# Substitutions in a minibinder against protein kinase Doc

Target, protein kinase Doc: MRHISPEELIALHDANISRYGGLPGMSDPGRAEAIIGRVQARVAYEEITDLFEVSATYLVATARGHIFNDANKRTALNSALLFLRRNGVQVFDSPELADLTVGAATGEISVSSVADTLRRLYGSAE

Starting binder: MNDHVYVFALNGGFEFLLAVTDALTEIRDEAEANPEEGVSSKELLKRYQKAFKKLFKEFRKKYDQ

Folding the sequences together gives this model.
Amino acid sequence: MRHISPEELIALHDANISRYGGLPGMSDPGRAEAIIGRVQARVAYEEITDLFEVSATYLVATARGHIFNDANKRTALNSALLFLRRNGVQVFDSPELADLTVGAATGEISVSSVADTLRRLYGSAE
Amino acid sequence: MNDHVYVFALNGGFEFLLAVTDALTEIRDEAEANPEEGVSSKELLKRYQKAFKKLFKEFRKKYDQ
């Protein structure tokens, strides 16, 4: 499977700020590398092969990680969709994505539940 | 009013995301195909940002007139 790099996560954030506004920059240099590294280490150690579980791990880690000064939730959602698309899953817009991402950020929605929702939305593509 | 997470409903937002994700993948694949160039993280970020400025300008012209 094809993972997301810290540079790509930073670039997604920068694209969001450029298009939609917000406070640019990172709250802590190196946090993008640490959080992306942790996601990939967890996937390898736990032998996760389900694309939706991995995508949800990126979403939750980015949404809760406070990598950026602004747009962490948008960047989290974008990273999850980038991961799915890069790995051959067709993605499309859905009104469920916003509340899913907010709930993931607050801790109300678990990684497993994010994965279940993404699988329901995109896993039966024909 | 929808300035938080859900930006996709605004003026081709989802189409923009798809274009961004494809540009990221293409630029990364090119850099990995030429490892002897030793492209740094800082240079990759510059290449990503240059591509996004072009995409942003195109999408603004198309949708935000």

All structures and binding effects described here are computed predictions, and none has been measured.

## Round 1: D3S, N11L, D22E, L45I

Do D3S, N11L, D22E and L45I make a better or a worse binder?

Prediction: A worse binder. Leu11 lacks Asn11's backbone hydrogen bond to target Arg19, and position 45 shifts from target Ile10 to Glu7. Glu22 keeps the salt bridge to target Arg85, but the binder's opening loop loses contacts with target Arg74 and Ala98. No single substitution can be blamed.

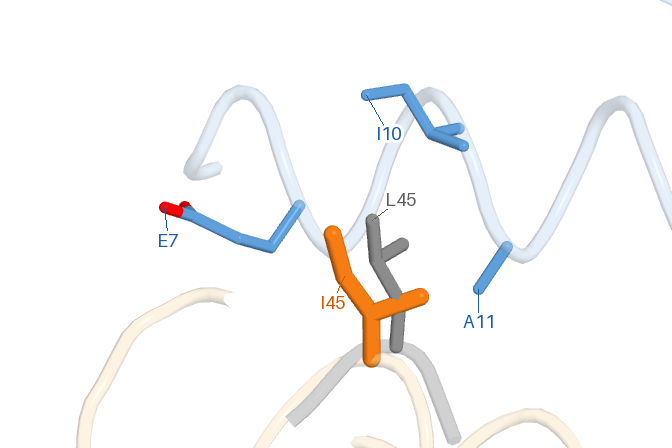
L45I, with the old side chain in gray, the new in orange, and target Glu7, Ile10 and Ala11 in blue. In every panel, a dashed line is a polar contact in that particular model; the text follows the consensus of the predictions, so the two can differ.

## Round 2: M1S

Consider M1S. Does it raise, lower or preserve binding?

Prediction: It raises binding, and M1S is carried forward. Neither Met1 nor Ser1 touches the target steadily here, so the contacts do not explain the gain.

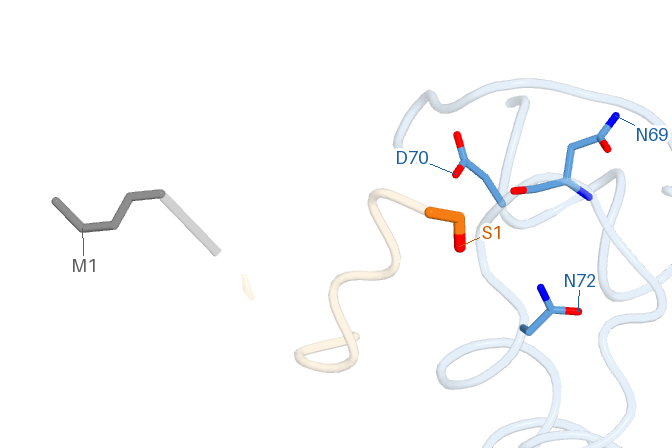
M1S near target Asn69, Asp70 and Asn72, with the old binder overlaid on the new pose.

## Round 3: L10V, L17V, L24K, Y48R

How do L10V, L17V, L24K and Y48R change binding?

Prediction: They erode it severely, and the binder cannot be placed reliably. Previously, binder Leu17 rested on target Asn78 and Leu81, while binder Leu24 and Tyr48 covered the target's first helix. Shrinking or charging several packing residues at once probably disrupts the fit.

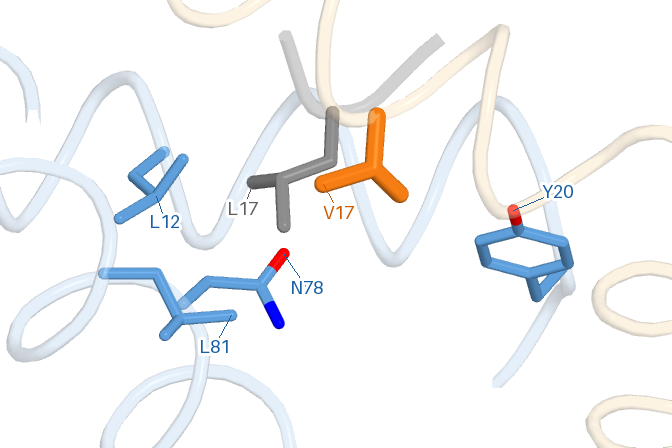
L17V overlaid on the earlier pose, with target Leu12, Tyr20, Asn78 and Leu81.

## Round 4: D64E

Is the binder better or worse with D64E?

Prediction: Neither; it stays comparable, and Asp64 is retained. Neither acidic side chain holds a lasting contact with the target in this design.

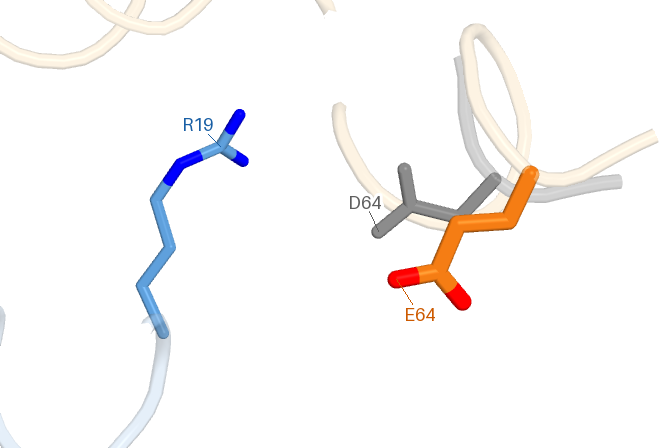
D64E with target Arg19.

## Round 5: F8H, F16D, L17T, S41Y

Take F8H, F16D, L17T and S41Y. Does binding rise, fall or hold?

Prediction: It falls. Asp16 gains a salt bridge to target Arg19, but Thr17 no longer reaches target Leu81, and Tyr41 lacks serine's hydrogen bond to target Glu7. Such losses may together outweigh the new charge pair.

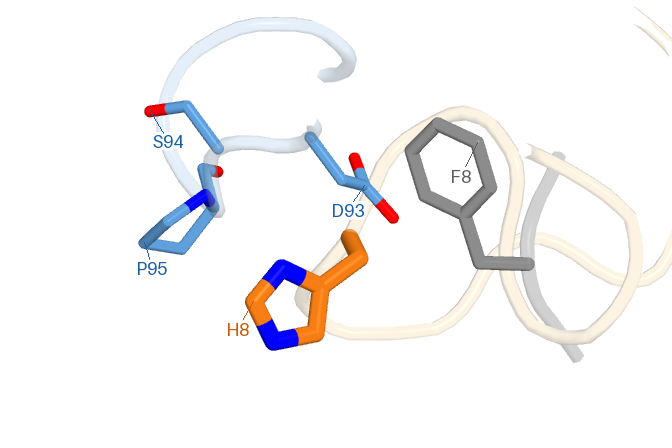
F8H near target Asp93, Ser94 and Pro95, with the old binder overlaid on the new pose.

## Round 6: L24H

What does L24H do to binding?

Prediction: It leaves binding about as it is, so Leu24 stays. Like leucine, histidine lies against target Glu8 and Leu12, and it also reaches target Leu82. Losses elsewhere, including binder Asn11's hydrogen bond to target Arg19, may offset that addition.

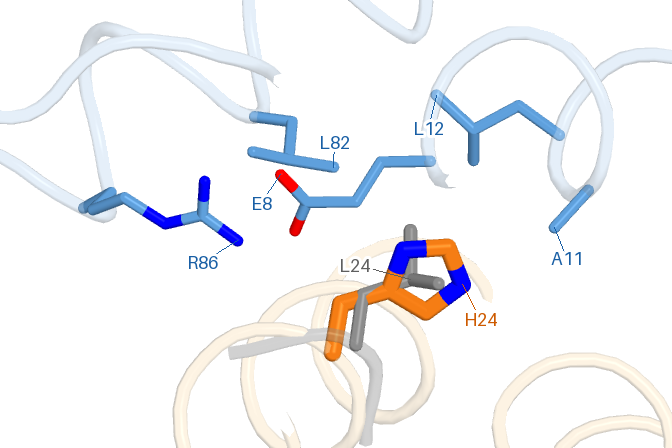
L24H among target Glu8, Leu12 and Leu82.

## Round 7: D3Q, V5I, S41H, Y48L

Would D3Q, V5I, S41H and Y48L give a better or a worse binder?

Prediction: A worse one. Ile5 gains packing around target Lys73 and Ala98, and His41 preserves the hydrogen bond to target Glu7. However, Leu48 meets only target Ala11, whereas tyrosine also covered Glu7 and Glu8. Losing that broad ring may contribute.

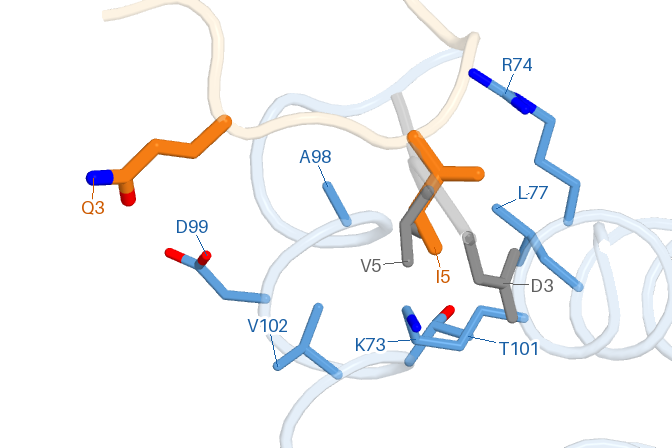
V5I and D3Q with target Lys73, Arg74, Ala98 and Thr101.

## Round 8: V7L, L10Y, L17R, Y48F

Consider V7L, L10Y, L17R and Y48F. Do they raise, lower or preserve binding?

Prediction: They lower it. Binder positions 7 and 10 both let go of target Tyr20. Arg17 reaches that tyrosine and hydrogen-bonds to target Asn78, but gives up hydrophobic contact with target Leu81. Phe48 keeps Tyr48's partners, making it a less obvious suspect.

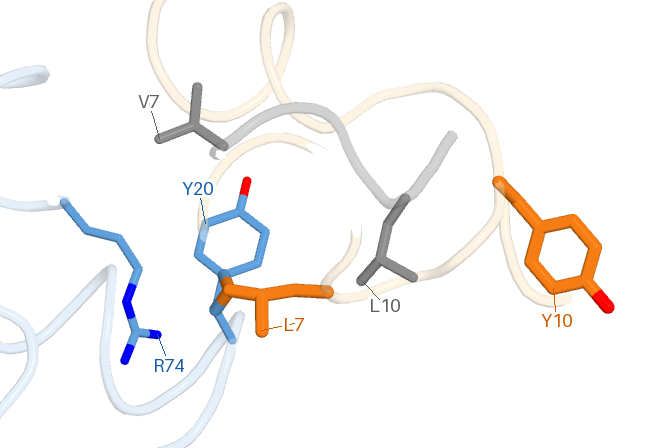
V7L and L10Y near target Tyr20 and Arg74, with the old binder overlaid on the new pose.

## Round 9: L10M

How does L10M affect binding?

Prediction: It leaves binding much the same and is not kept. Methionine drops leucine's contact with target Tyr20, suggesting that this contact is dispensable.

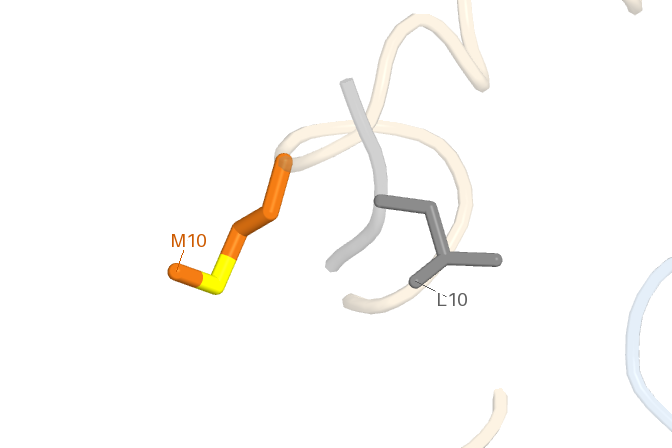
L10M, with the old binder overlaid on the new pose and no target residue near enough to draw.

## Round 10: R28F

Does R28F turn this into a better or a worse binder?

Prediction: A worse binder. Arg28 forms a salt bridge with target Glu8 and a hydrogen bond to the backbone of target His3. Phenylalanine still leans on the glutamate but can form neither bond. Those bonds appear to be worth arginine's proximity to the like-charged target Arg86.

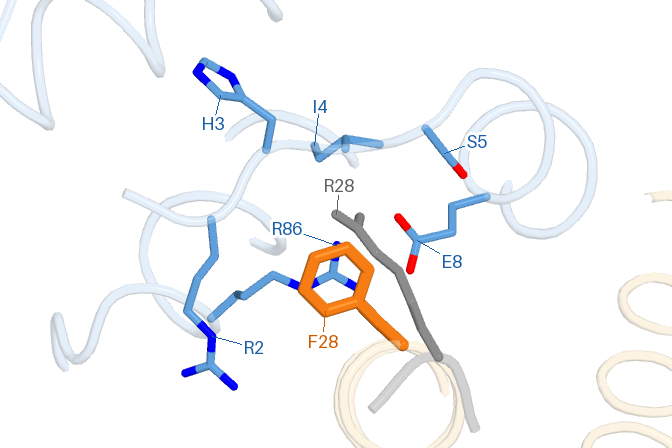
R28F with target His3, Glu8 and Arg86.

## Round 11: F8W, N11L, L18R, D22G

With F8W, N11L, L18R and D22G, does binding rise, fall or hold?

Prediction: It falls sharply, and no trustworthy arrangement of the complex emerges. Binder Leu18 and Asp22 previously held target Arg85 through packing and a salt bridge. Adding a positive charge there while removing the negative one could repel it, and glycine may loosen the helix, though the loop substitutions could also matter.

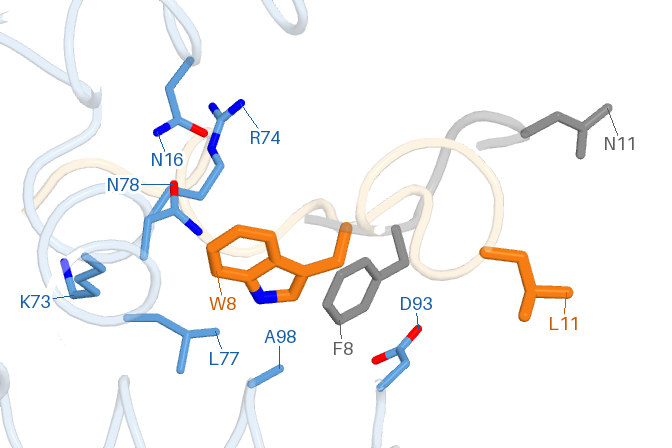
F8W and N11L with target Asn16, Arg74, Leu77 and Asp93.

## Round 12: F56V

How does F56V change binding?

Prediction: It boosts binding greatly and joins M1S in the best design so far. Valine touches target Ser18 and Arg19, as phenylalanine did, while binder Val20, Thr21 and Leu24 gain contacts with target Ala15, Arg85 and Ala11, respectively. The smaller side chain plausibly lets the binder's first helix settle closer.

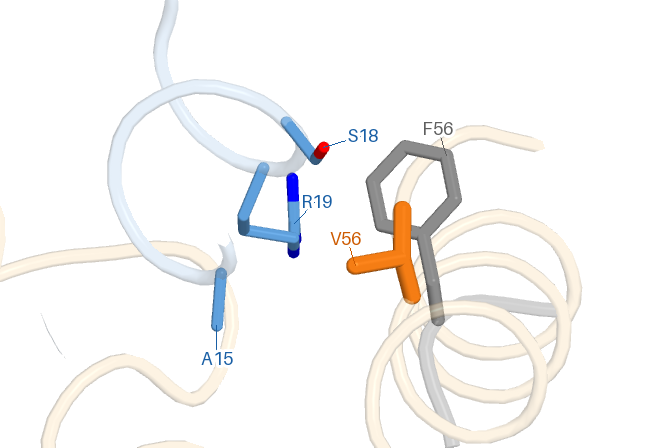
F56V beside target Ala15, Ser18 and Arg19.

## Round 13: F59I

Is the binder better or worse for F59I?

Prediction: Neither; it remains comparable, and Phe59 stays. Both side chains rest against target Arg19, so an aromatic ring seems unnecessary here.

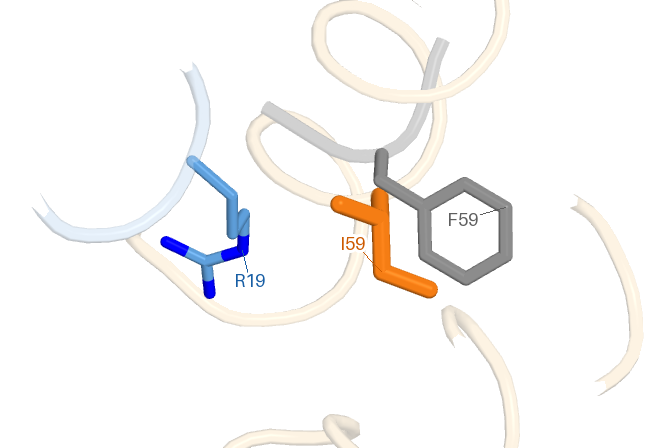
F59I beside target Arg19.

## Round 14: V5I, Y6F, Y48L, R60N

Consider V5I, Y6F, Y48L and R60N. Is binding raised, lowered or preserved?

Prediction: It is greatly lowered. Binder position 6 moves from target Ala98 to Arg74, while binder Val7 loses target Tyr20 and Arg74. Leu48 misses target Glu7, and position 60 trades a hydrogen bond to target Ser18 for one to Arg19. The rearranged loop and reduced helix packing may both contribute.

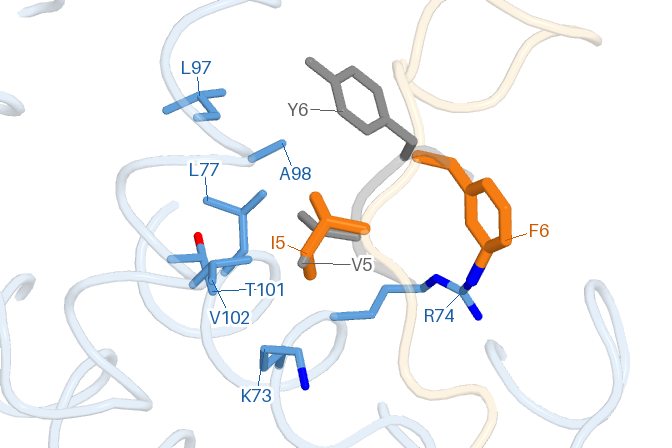
V5I and Y6F with target Lys73, Arg74, Ala98 and Thr101.

## Round 15: N11P, T21S, S41R, F52N

What do N11P, T21S, S41R and F52N do to binding?

Prediction: They boost it, and all four enter the best design so far. Arg41 forms salt bridges with target Glu7 and Glu33, and Asn52 exchanges some packing for a hydrogen bond to the backbone of target Ala11. Pro11 loses the hydrogen bond to target Arg19, and Ser21 keeps target Leu82 but releases Arg85. The new polar bonds may explain the gain, although no substitution is tested alone.

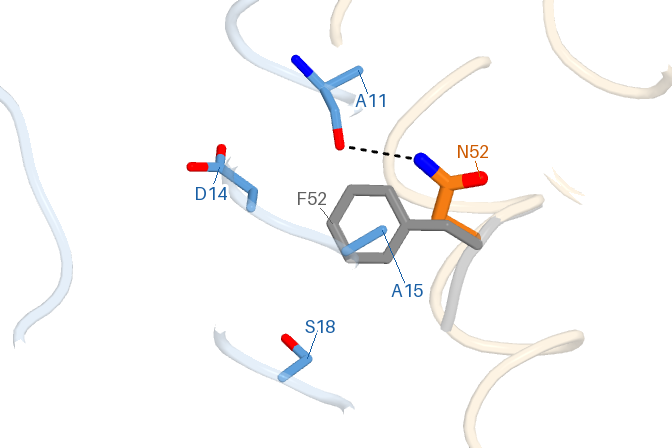
F52N with target Ala11, Asp14, Ala15 and Ser18.

## Round 16: S1K, D3M, D22E, N52I

Do S1K, D3M, D22E and N52I yield a better or a worse binder?

Prediction: A worse binder. In the best design so far, Ser1 touches target Leu23, while Asp3 hydrogen-bonds to the target backbone from Ala71 to Lys73 and pairs with that lysine's charge. Lys1 and Met3 keep none of this. Ile52 loses the hydrogen bond to target Ala11, while Glu22 retains its salt bridge. The lost polar anchors are a plausible cause.

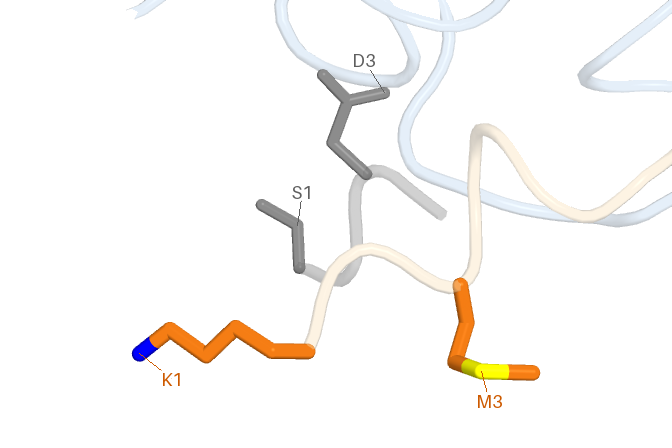
D3M and S1K, with the old binder overlaid on the new pose and no target residue near enough to draw.

## The best design: M1S, N11P, T21S, S41R, F52N, F56V

The round 15 design ranks highest and is predicted to bind far better than the start.

Its sequence: SNDHVYVFALPGGFEFLLAVSDALTEIRDEAEANPEEGVSRKELLKRYQKANKKLVKEFRKKYDQ

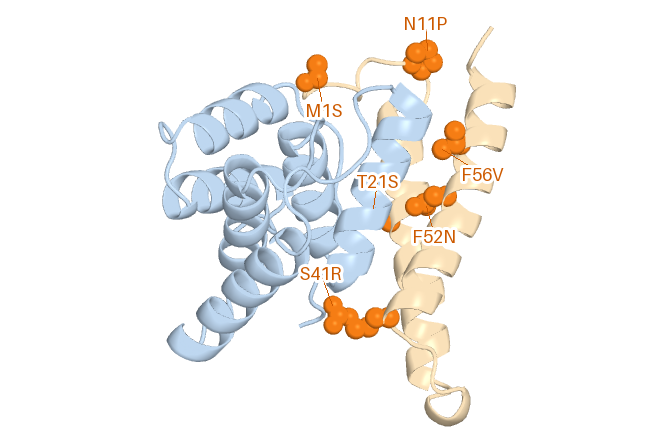
The final complex, with the target pale blue, the binder pale orange and side chains that differ from the start as orange spheres.

## What does this target want from a binder?

The predictions favor hydrophobic packing bordered by complementary charges. Binder Phe8, Phe14 and Leu17 gather around target Leu81, and binder Tyr48 spans target Glu7, Glu8 and Ala11. Arginines at binder positions 28 and 41 meet target glutamates, while aspartates at 3, 22 and 29 meet target Lys73, Arg85 and Arg2.

Single substitutions support valine over phenylalanine at binder position 56, arginine over phenylalanine at 28, and serine over methionine at 1. Support for binder Asp3, Arg41 and Asn52 comes only from grouped changes. Positions 10, 24, 59 and 64 tolerate the replacements tried alone.

The predictions argue against a bulky ring at 56 or stripping the polar bonds from 28. More tentatively, they disfavor replacing binder Leu17 or Tyr48, or placing positive charge beside target Arg85.